# Side-chain swaps in a minibinder against a SnoaL-like protein

The target was a bacterial SnoaL-like domain-containing protein.

Target sequence: MNTEQVARKVVELVRKQAWYEALDTLYDDNIVSVEAYSAGGGSPETRGKEGVRGKIDWWVNAMEVHSFKASEPFVAHDRFVVQYDADVTDKKSKERRKLSEVGVYTVKDGKIVREEFLPRVEA

Starting binder sequence: MDIAEKILEKIKEILKKYPDYKLFYVRTKDVLAFVIKSKNDNRKVVLLKVEIKGKSFSYSIVASDEMLKIVKLLKEMLEEILKQ

The predicted pose of the binder on its target:
């Protein structure tokens, strides 16, 4: 699969909230996942599918999802971008939030080798 | 104002002329990452990464071919800051 084909497959699966299928079928075994940070400071990297699975487990268990939308993919060379918009309640704090961020993905040999999440910046 | 804040402010100024674009931004220590994307056209995206090096910086841009004008504006702005 080329970059555009991978991007379309990601969007198809995440729109169904099929997070584990996307991980298992589209990601490189040595994936590097970088967490989004809305303020200054370092973001920790997560390496490998097992680590990324743990992040998915957290999302699935921590959030009550009222709506989730993924944009059509934006493709540039070996990269693609998807915008995500979600309306969630954090089950622990009970706080309801609207989240807007982009996932930036790097594709190599038909697999995602890097993902980075960037929140929307206001003001 | 530090270099990161100046770059962000200048990007916002450029984008005032292009209201159909959204800006996404994160800073991870000495690296700033910006995504500029069209609200209406999936082909229009720019990825800008800036690495802060003391009082200076280096940068890289990855963009779809349709974004040449915005890429030129970003490069001119970044090079002007580097000359100061």
């Amino acid at each position: 699969m080329n970059t555009e084909q991978v991007a379309r497959k990601v969007v198809e699966l995440v729109r169904k909230q099929a997070w584990y299928e996307a991980l298992d079928t589209l990601y490189d075994d040595n994936i590097v996942s970088v967490e989004a940070y809305s303020a200054g400071g370092g973001s920790p990297e997560t390496r490998g599918k097992e680590g990324v699975r743990g992040k998915i487990d957290w999302w699935v268990n921590a959030m009550e999802v009222h709506s989730f939308k993924a944009s059509e993919p934006f493709v540039a060379h070996d990269r693609f971008v998807v915008q995500y918009d979600a309306d969630v309640t954090d089950k622990k704090s009970k706080e309801r939030r609207k989240l807007s961020e982009v996932g930036v993905y790097t594709v190599k040999d038909g697999k995602i080798v890097r993902e980075e999440f960037l929140p929307r910046v206001e003001a | 104002m530090d270099i990161a804040e100046k770059i962000l402010e200048k990007i916002k100024e450029i984008l005032k002329k292009y209201p159909d674009y959204k800006l996404f931004y994160v800073r991870t220590k000495d690296v700033l990452a910006f995504v500029i994307k069209s609200k209406n056209d999936n082909r229009k995206v720019v990825l800008l990464k800036v690495e802060i090096k003391g009082k200076s910086f280096s940068y890289s841009i990855v963009a779809s071919d349709e974004m040449l004008k915005i890429v030129k504006l970003l490069k001119e702005m970044l090079e002007e800051i580097l000359k100061q």

Every structure and every change in binding was computed, not measured.

## Candidate 1: N42→D

The swap N42→D in the starting binder was predicted to be damaging. This loop asparagine had rested against target E72 and F74. Aspartate kept the shape and added a charge, but the candidate could not be placed reliably on the target, so the cause was unclear. The starting design remained the parent, the best design so far.

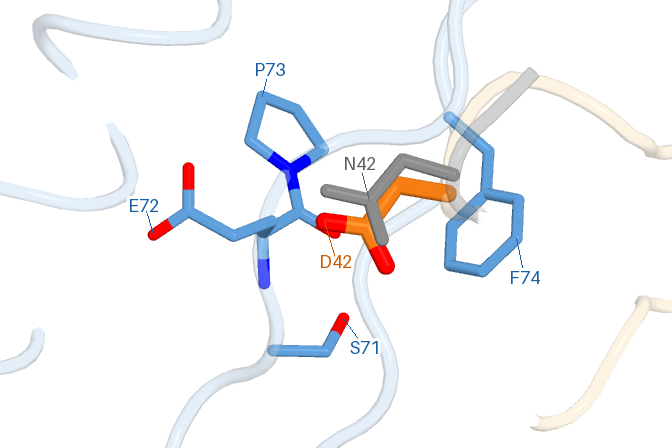
N42→D overlaid on the parent's pose, with the old side chain gray, the new one orange, and target S71, E72, P73 and F74 blue. These views use one predicted model apiece and draw its polar contacts as dashes; a bond that most other predictions lack is treated as absent in the text.

## Candidate 2: F24→I and D65→A

Computed binding went down with F24→I and D65→A. In the binder's first strand, F24 had lain against target Q83, E101, V102, P119 and R120, whereas loop residue D65 only grazed target H77. No dependable complex emerged. Isoleucine may have covered less surface than the ring, though the two swaps were not separated.

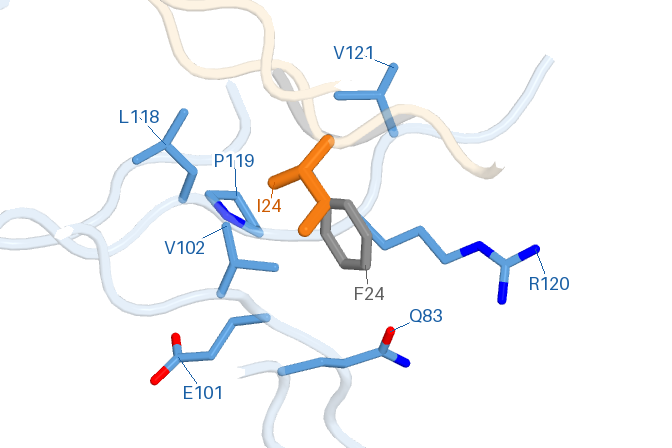
F24→I overlaid on the parent's pose, among target Q83, V102, P119 and R120.

## Candidate 3: F24→D and K37→H

Together, F24→D and K37→H were predicted to destabilize the complex. Binder K37, in the second strand, had touched target F74 and hydrogen-bonded to target Q83. The new contacts were uncertain, but histidine might have lacked lysine's reach, and a carboxylate would probably have been costly to bury in the space left by the binder's F24.

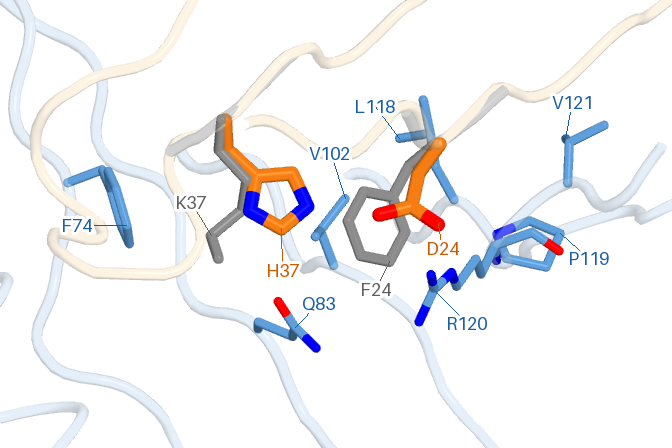
F24→D and K37→H on the parent's pose, with target F74, Q83, V102 and P119.

## Candidate 4: Y25→D and K49→A

The pair Y25→D and K49→A came out behind in the prediction. Binder Y25 had made a backbone hydrogen bond to target P119 and leaned on V121, while the binder's third-strand K49 formed a salt bridge with target E116. Aspartate is a poor strand former and alanine cannot pair charges, so either could have contributed. The model settled on no clear arrangement.

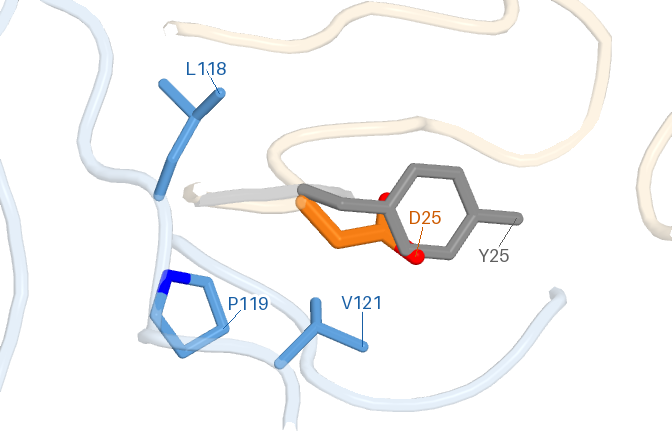
Y25→D on the parent's pose, beside target L118, P119 and V121.

## Candidate 5: T28→Q

T28→Q lowered computed binding. This threonine in the binder's first strand had made no consistent contact with the target, and the glutamine version had no trustworthy placement. The contacts did not explain the result.

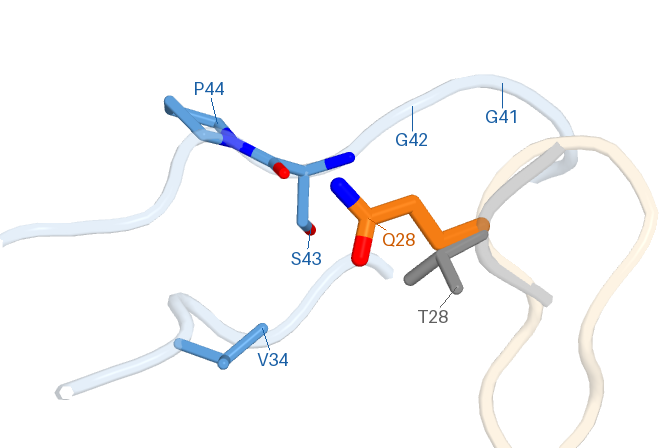
T28→Q on the parent's pose, near target V34, S43 and P44.

## Candidate 6: V62→L

V62→L was predicted to be damaging. From the binder's fourth strand, valine had only brushed target A76, H77 and R79. Leucine is longer and less inclined to form strands, which might have disturbed the sheet, but the modelled complex was too uncertain to tell.

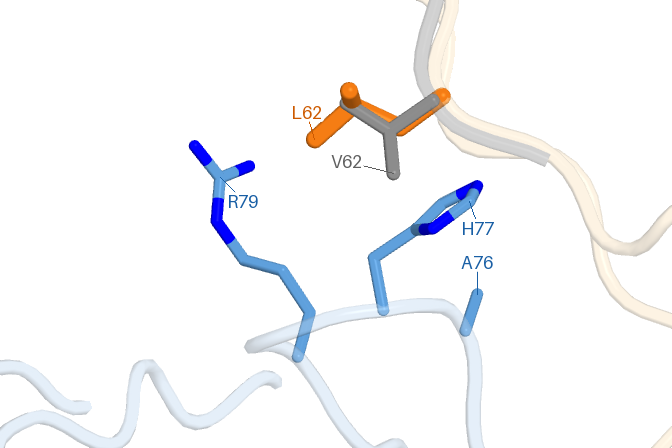
V62→L on the parent's pose, next to target A76, H77 and R79.

## Candidate 7: L23→Y

The prediction put L23→Y behind the parent. The binder's first-strand leucine had made glancing contact with target R120 and V121. The bulkier tyrosine gave no well-defined complex, and such light contacts offered little explanation.

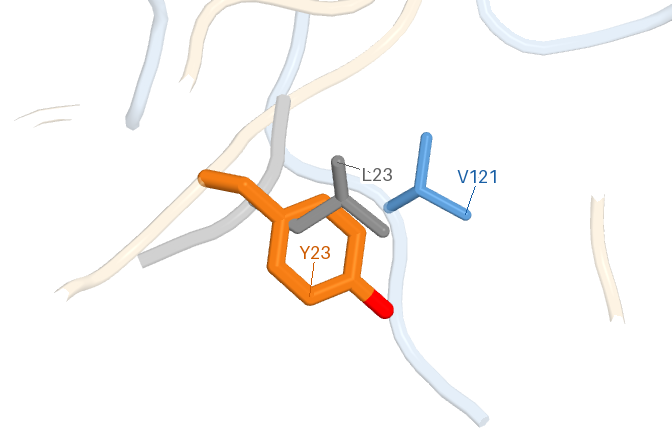
L23→Y on the parent's pose, beside target V121.

## Candidate 8: R27→F

With R27→F, computed binding fell. Binder R27, also in the first strand, had no lasting partner on the target. Trading its charge for an aromatic ring left the docking uncertain, for no reason evident at the interface.

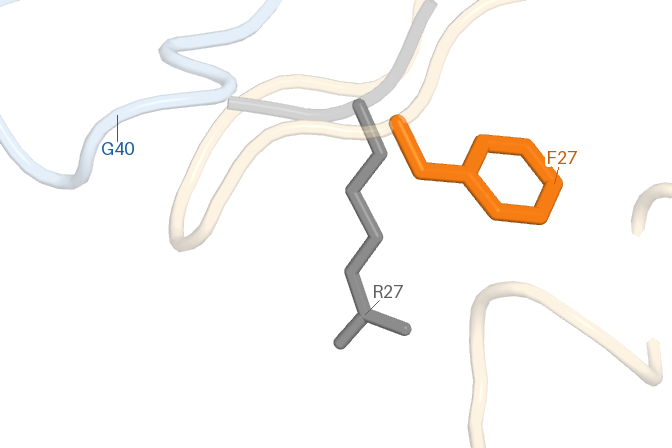
R27→F with target G40.

## Candidate 9: L23→I and K29→Q

L23→I combined with K29→Q was predicted to destabilize the complex. Binder L23 had skimmed target R120 and V121, and the binder's loop residue K29 had no regular contact. Both swaps were chemically mild, and without a credible pose the loss went unexplained.

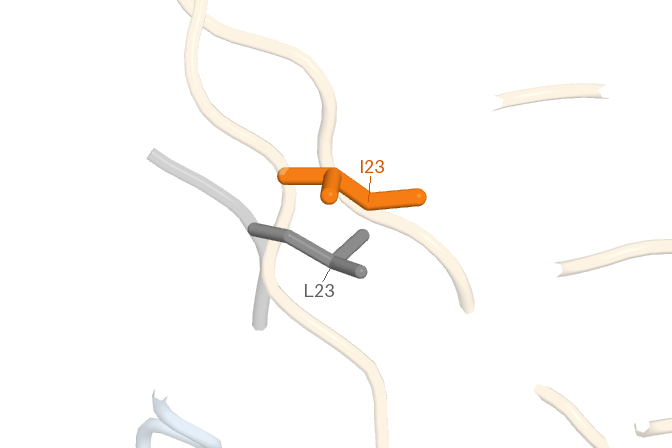
L23→I, with no target residue close enough to be drawn.

## Candidate 10: K37→G and L47→Y

K37→G with L47→Y came out behind in the prediction. The binder's third-strand L47 had sat against target R79, V81 and V104, a largely aliphatic patch that tyrosine may have crowded. Glycine, meanwhile, removed the side chain that had reached target F74 and Q83. The new geometry was unresolved, and neither swap could be singled out.

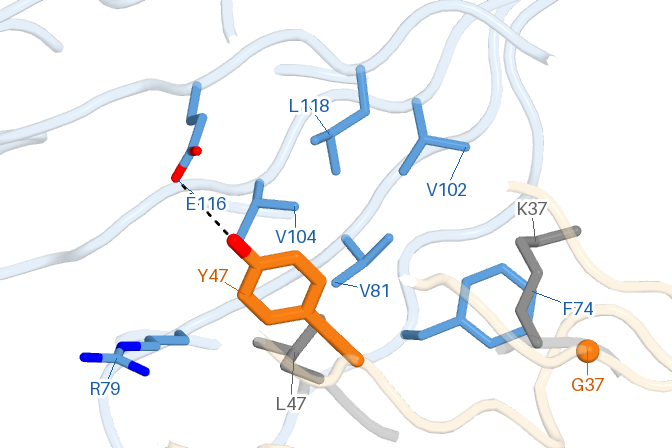
L47→Y and K37→G, with target F74, R79, V81 and V104.

## Candidate 11: K44→Y

K44→Y was predicted to be damaging. The lysine, in the binder's third strand, had scarcely reached target F74, and the tyrosine candidate found no convincing fit. So marginal a contact did not account for the drop.

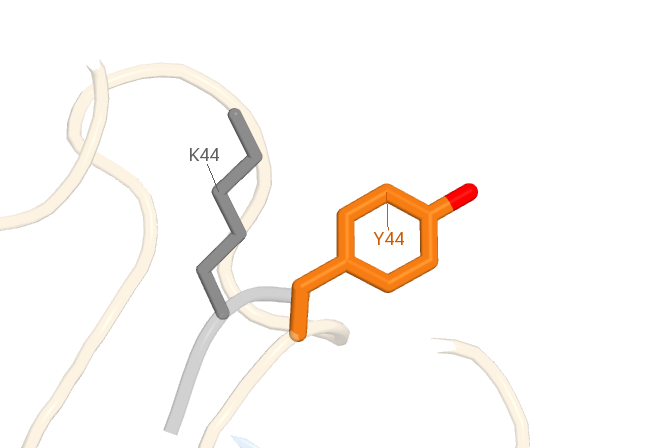
K44→Y, with no target residue near enough to show.

## Candidate 12: F24→L and A63→S

Computed binding dropped with F24→L and A63→S. Binder A63, in the fourth strand, had lain just within reach of target A76 and H77. Leucine kept binder position 24 hydrophobic but lacked the flat ring that had spread over target V102, P119 and their neighbours. That was a plausible cause, although the swaps came together and the resulting pose was unreliable.

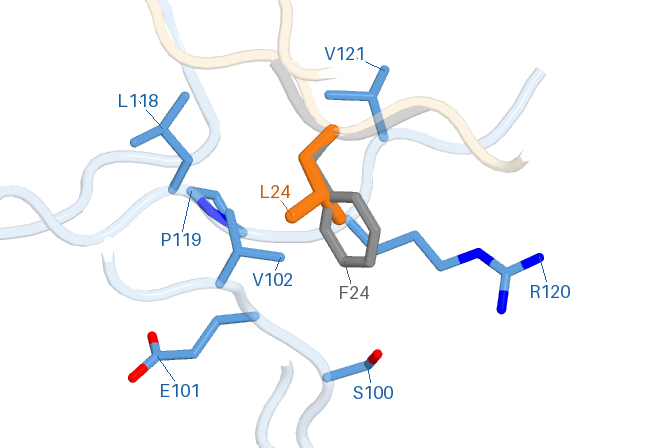
F24→L on the parent's pose, among target E101, V102, P119 and R120.

## Candidate 13: K22→G

K22→G was predicted to destabilize the complex, leaving the starting design still the parent. Binder K22 had lain along target R120 despite their shared positive charge. Glycine removed that repulsion, but lost packing or a more flexible first strand may have cost more. The candidate's own contacts could not be assigned.

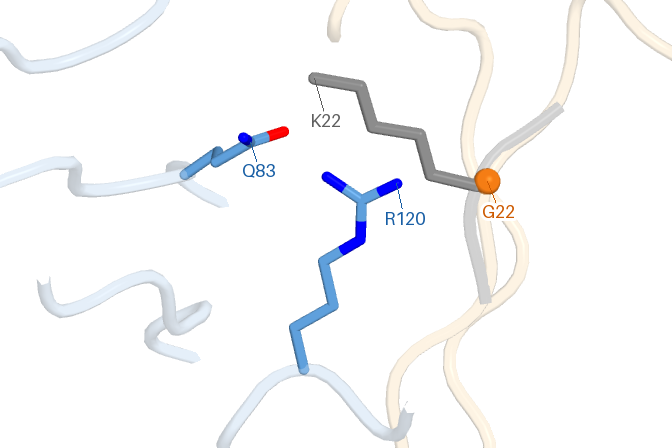
K22→G on the parent's pose, near target Q83 and R120.

## Candidate 14: V26→R and T28→Q

With V26→R and T28→Q, computed binding went up sharply, and this candidate became the parent. In the binder's first strand, V26 had contacted target Y37 and L118. Arginine kept L118 and reached V34 in place of Y37, while binder Q28 lightly touched target V34 and E45.

Contacts shifted elsewhere too. Binder V35 gained target L118, and binder L47 picked up target F74 as binder K37 and N42 lost it. Binder V45 left target V81, and binder K39 approached the like-charged target R120.

Because T28→Q alone had been damaging in the prediction, arginine appeared to make the difference, perhaps by laying its long aliphatic stem across target V34 and L118. Whether it needed the glutamine was not tested.

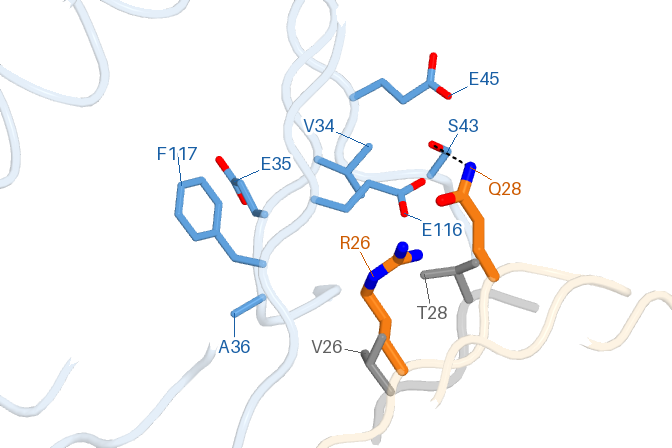
V26→R and T28→Q, with target V34, A36, E45 and E116.

## Candidate 15: N42→D

On the new parent, N42→D was predicted to be advantageous, and it was carried forward. Asparagine had touched only target E72, whereas aspartate met both S71 and E72 and hydrogen-bonded to the E72 backbone. Binder K22 also gained a hydrogen bond to target Q83, and its charge no longer sat close to that of target R120.

A carboxylate is a good acceptor for a backbone amide, provided the geometry suits. Since the same swap had come out behind in candidate 1, the intervening swaps had probably positioned the loop to use it.

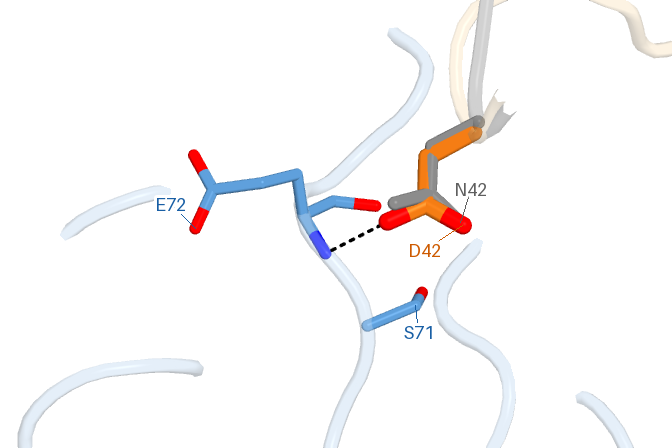
N42→D beside target S71 and E72.

## Candidate 16: K37→Y

K37→Y was predicted to be severely damaging. In the parent, this second-strand lysine rested against target Q83, and with tyrosine no reliable binding mode remained. A rigid ring may not have fitted where a slender, flexible chain did.

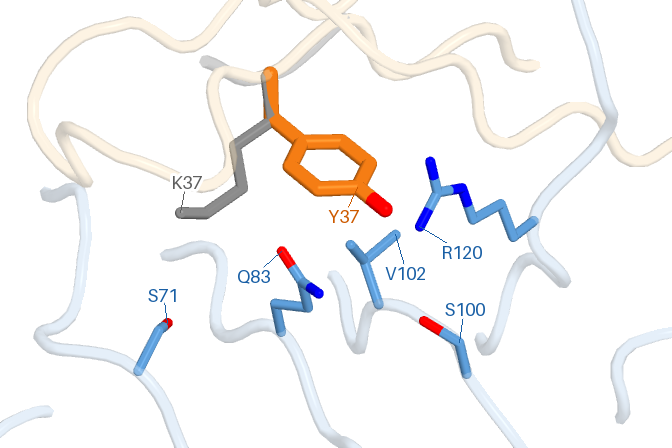
K37→Y on the parent's pose, with target S71, Q83, S100 and V102.

## Candidate 17: S64→E

S64→E was predicted to be tolerated, with no real gain, and was not kept. Both side chains met target F74 from a binder loop, so the added carboxylate apparently found no useful partner. Elsewhere, the charges of binder K22 and target R120 drew close again.

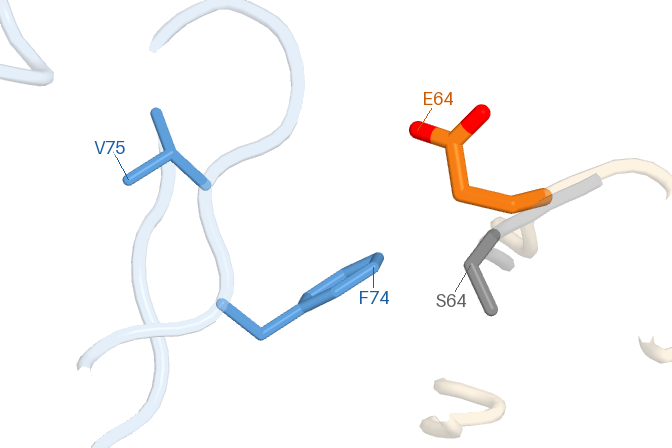
S64→E near target F74 and V75.

## Candidate 18: F24→K

F24→K came out far behind in the prediction. The binder's ring had been nestled among target Q83, E101, V102, L118, P119 and R120, and the lysine candidate could not be docked with confidence. This swap isolated position 24. The likely costs were lost hydrophobic surface and a positive charge beside target R120.

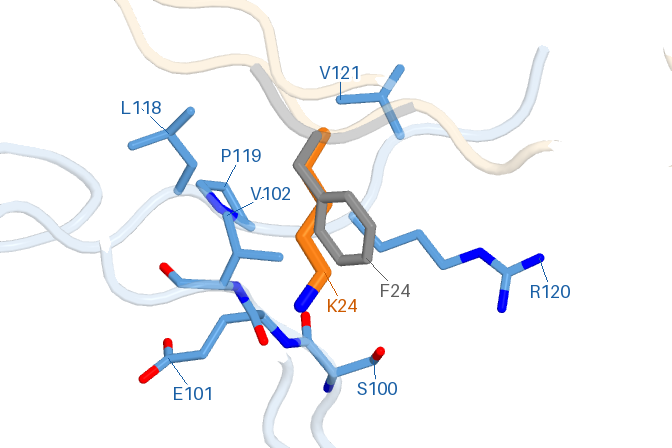
F24→K on the parent's pose, among target V102, L118, P119 and R120.

## Candidate 19: L15→F and K22→R

Computed binding was essentially unchanged by L15→F and K22→R, so the parent stayed. In the binder's first helix, phenylalanine touched target A123 more lightly than leucine had, while binder K16 gained contact there. Binder R22 still lay against target R120, now with the charges close, and lacked lysine's hydrogen bond to target Q83. Binder K39 no longer sat near R120's charge, so gains and losses may have cancelled.

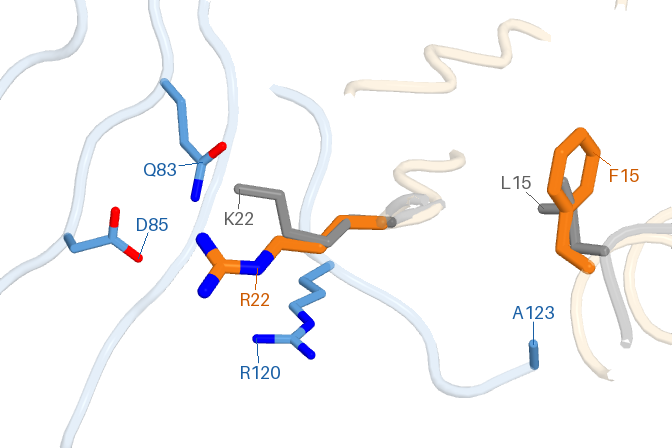
K22→R and L15→F, with target Q83, D85, R120 and A123.

## The final design

Candidate 15 was the best overall. Carrying V26→R, T28→Q and N42→D, it came out far ahead of the start in the prediction, with a confidently modelled interface.

Final binder sequence: MDIAEKILEKIKEILKKYPDYKLFYRRQKDVLAFVIKSKNDDRKVVLLKVEIKGKSFSYSIVASDEMLKIVKLLKEMLEEILKQ

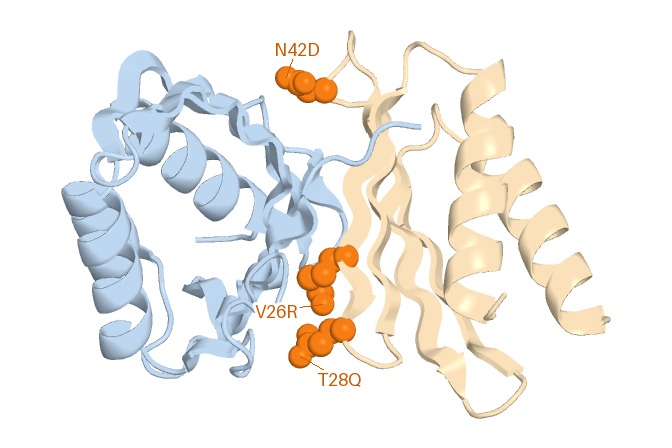
The whole final complex, with the target pale blue, the binder pale orange, and the side chains from V26→R, T28→Q and N42→D as orange spheres.

## What this target wanted from a binder

The predictions favored a strand paired with the target's C-terminal segment, with backbone hydrogen bonds from binder L23 and Y25 to target V121 and P119, respectively. Between them they favored phenylalanine at binder position 24. Every candidate that replaced it fell behind, although only lysine was tried alone.

Arginine was favored at binder position 26, in the company of Q28. In the final model, R26 lay across target V34, A36 and L118 and formed a salt bridge with target E116, as did binder K49, while Q28 met target P44. Binder A33, V35, V45 and L47 supplied aliphatic cover for target L118, V102, F74 and V104.

Toward the edge, the predictions favored a flexible lysine at binder position 37 against target Q83, and a long side chain at 22 along target R120. Aspartate at binder position 42 engaged the backbone of target E72, but helped only once R26 and Q28 were present.

The clearest things to avoid were lysine at binder position 24 and tyrosine at 37, followed by glycine at 22. New aromatic rings at binder positions 23, 27 and 44, which had little or no target contact at the start, also lowered computed binding.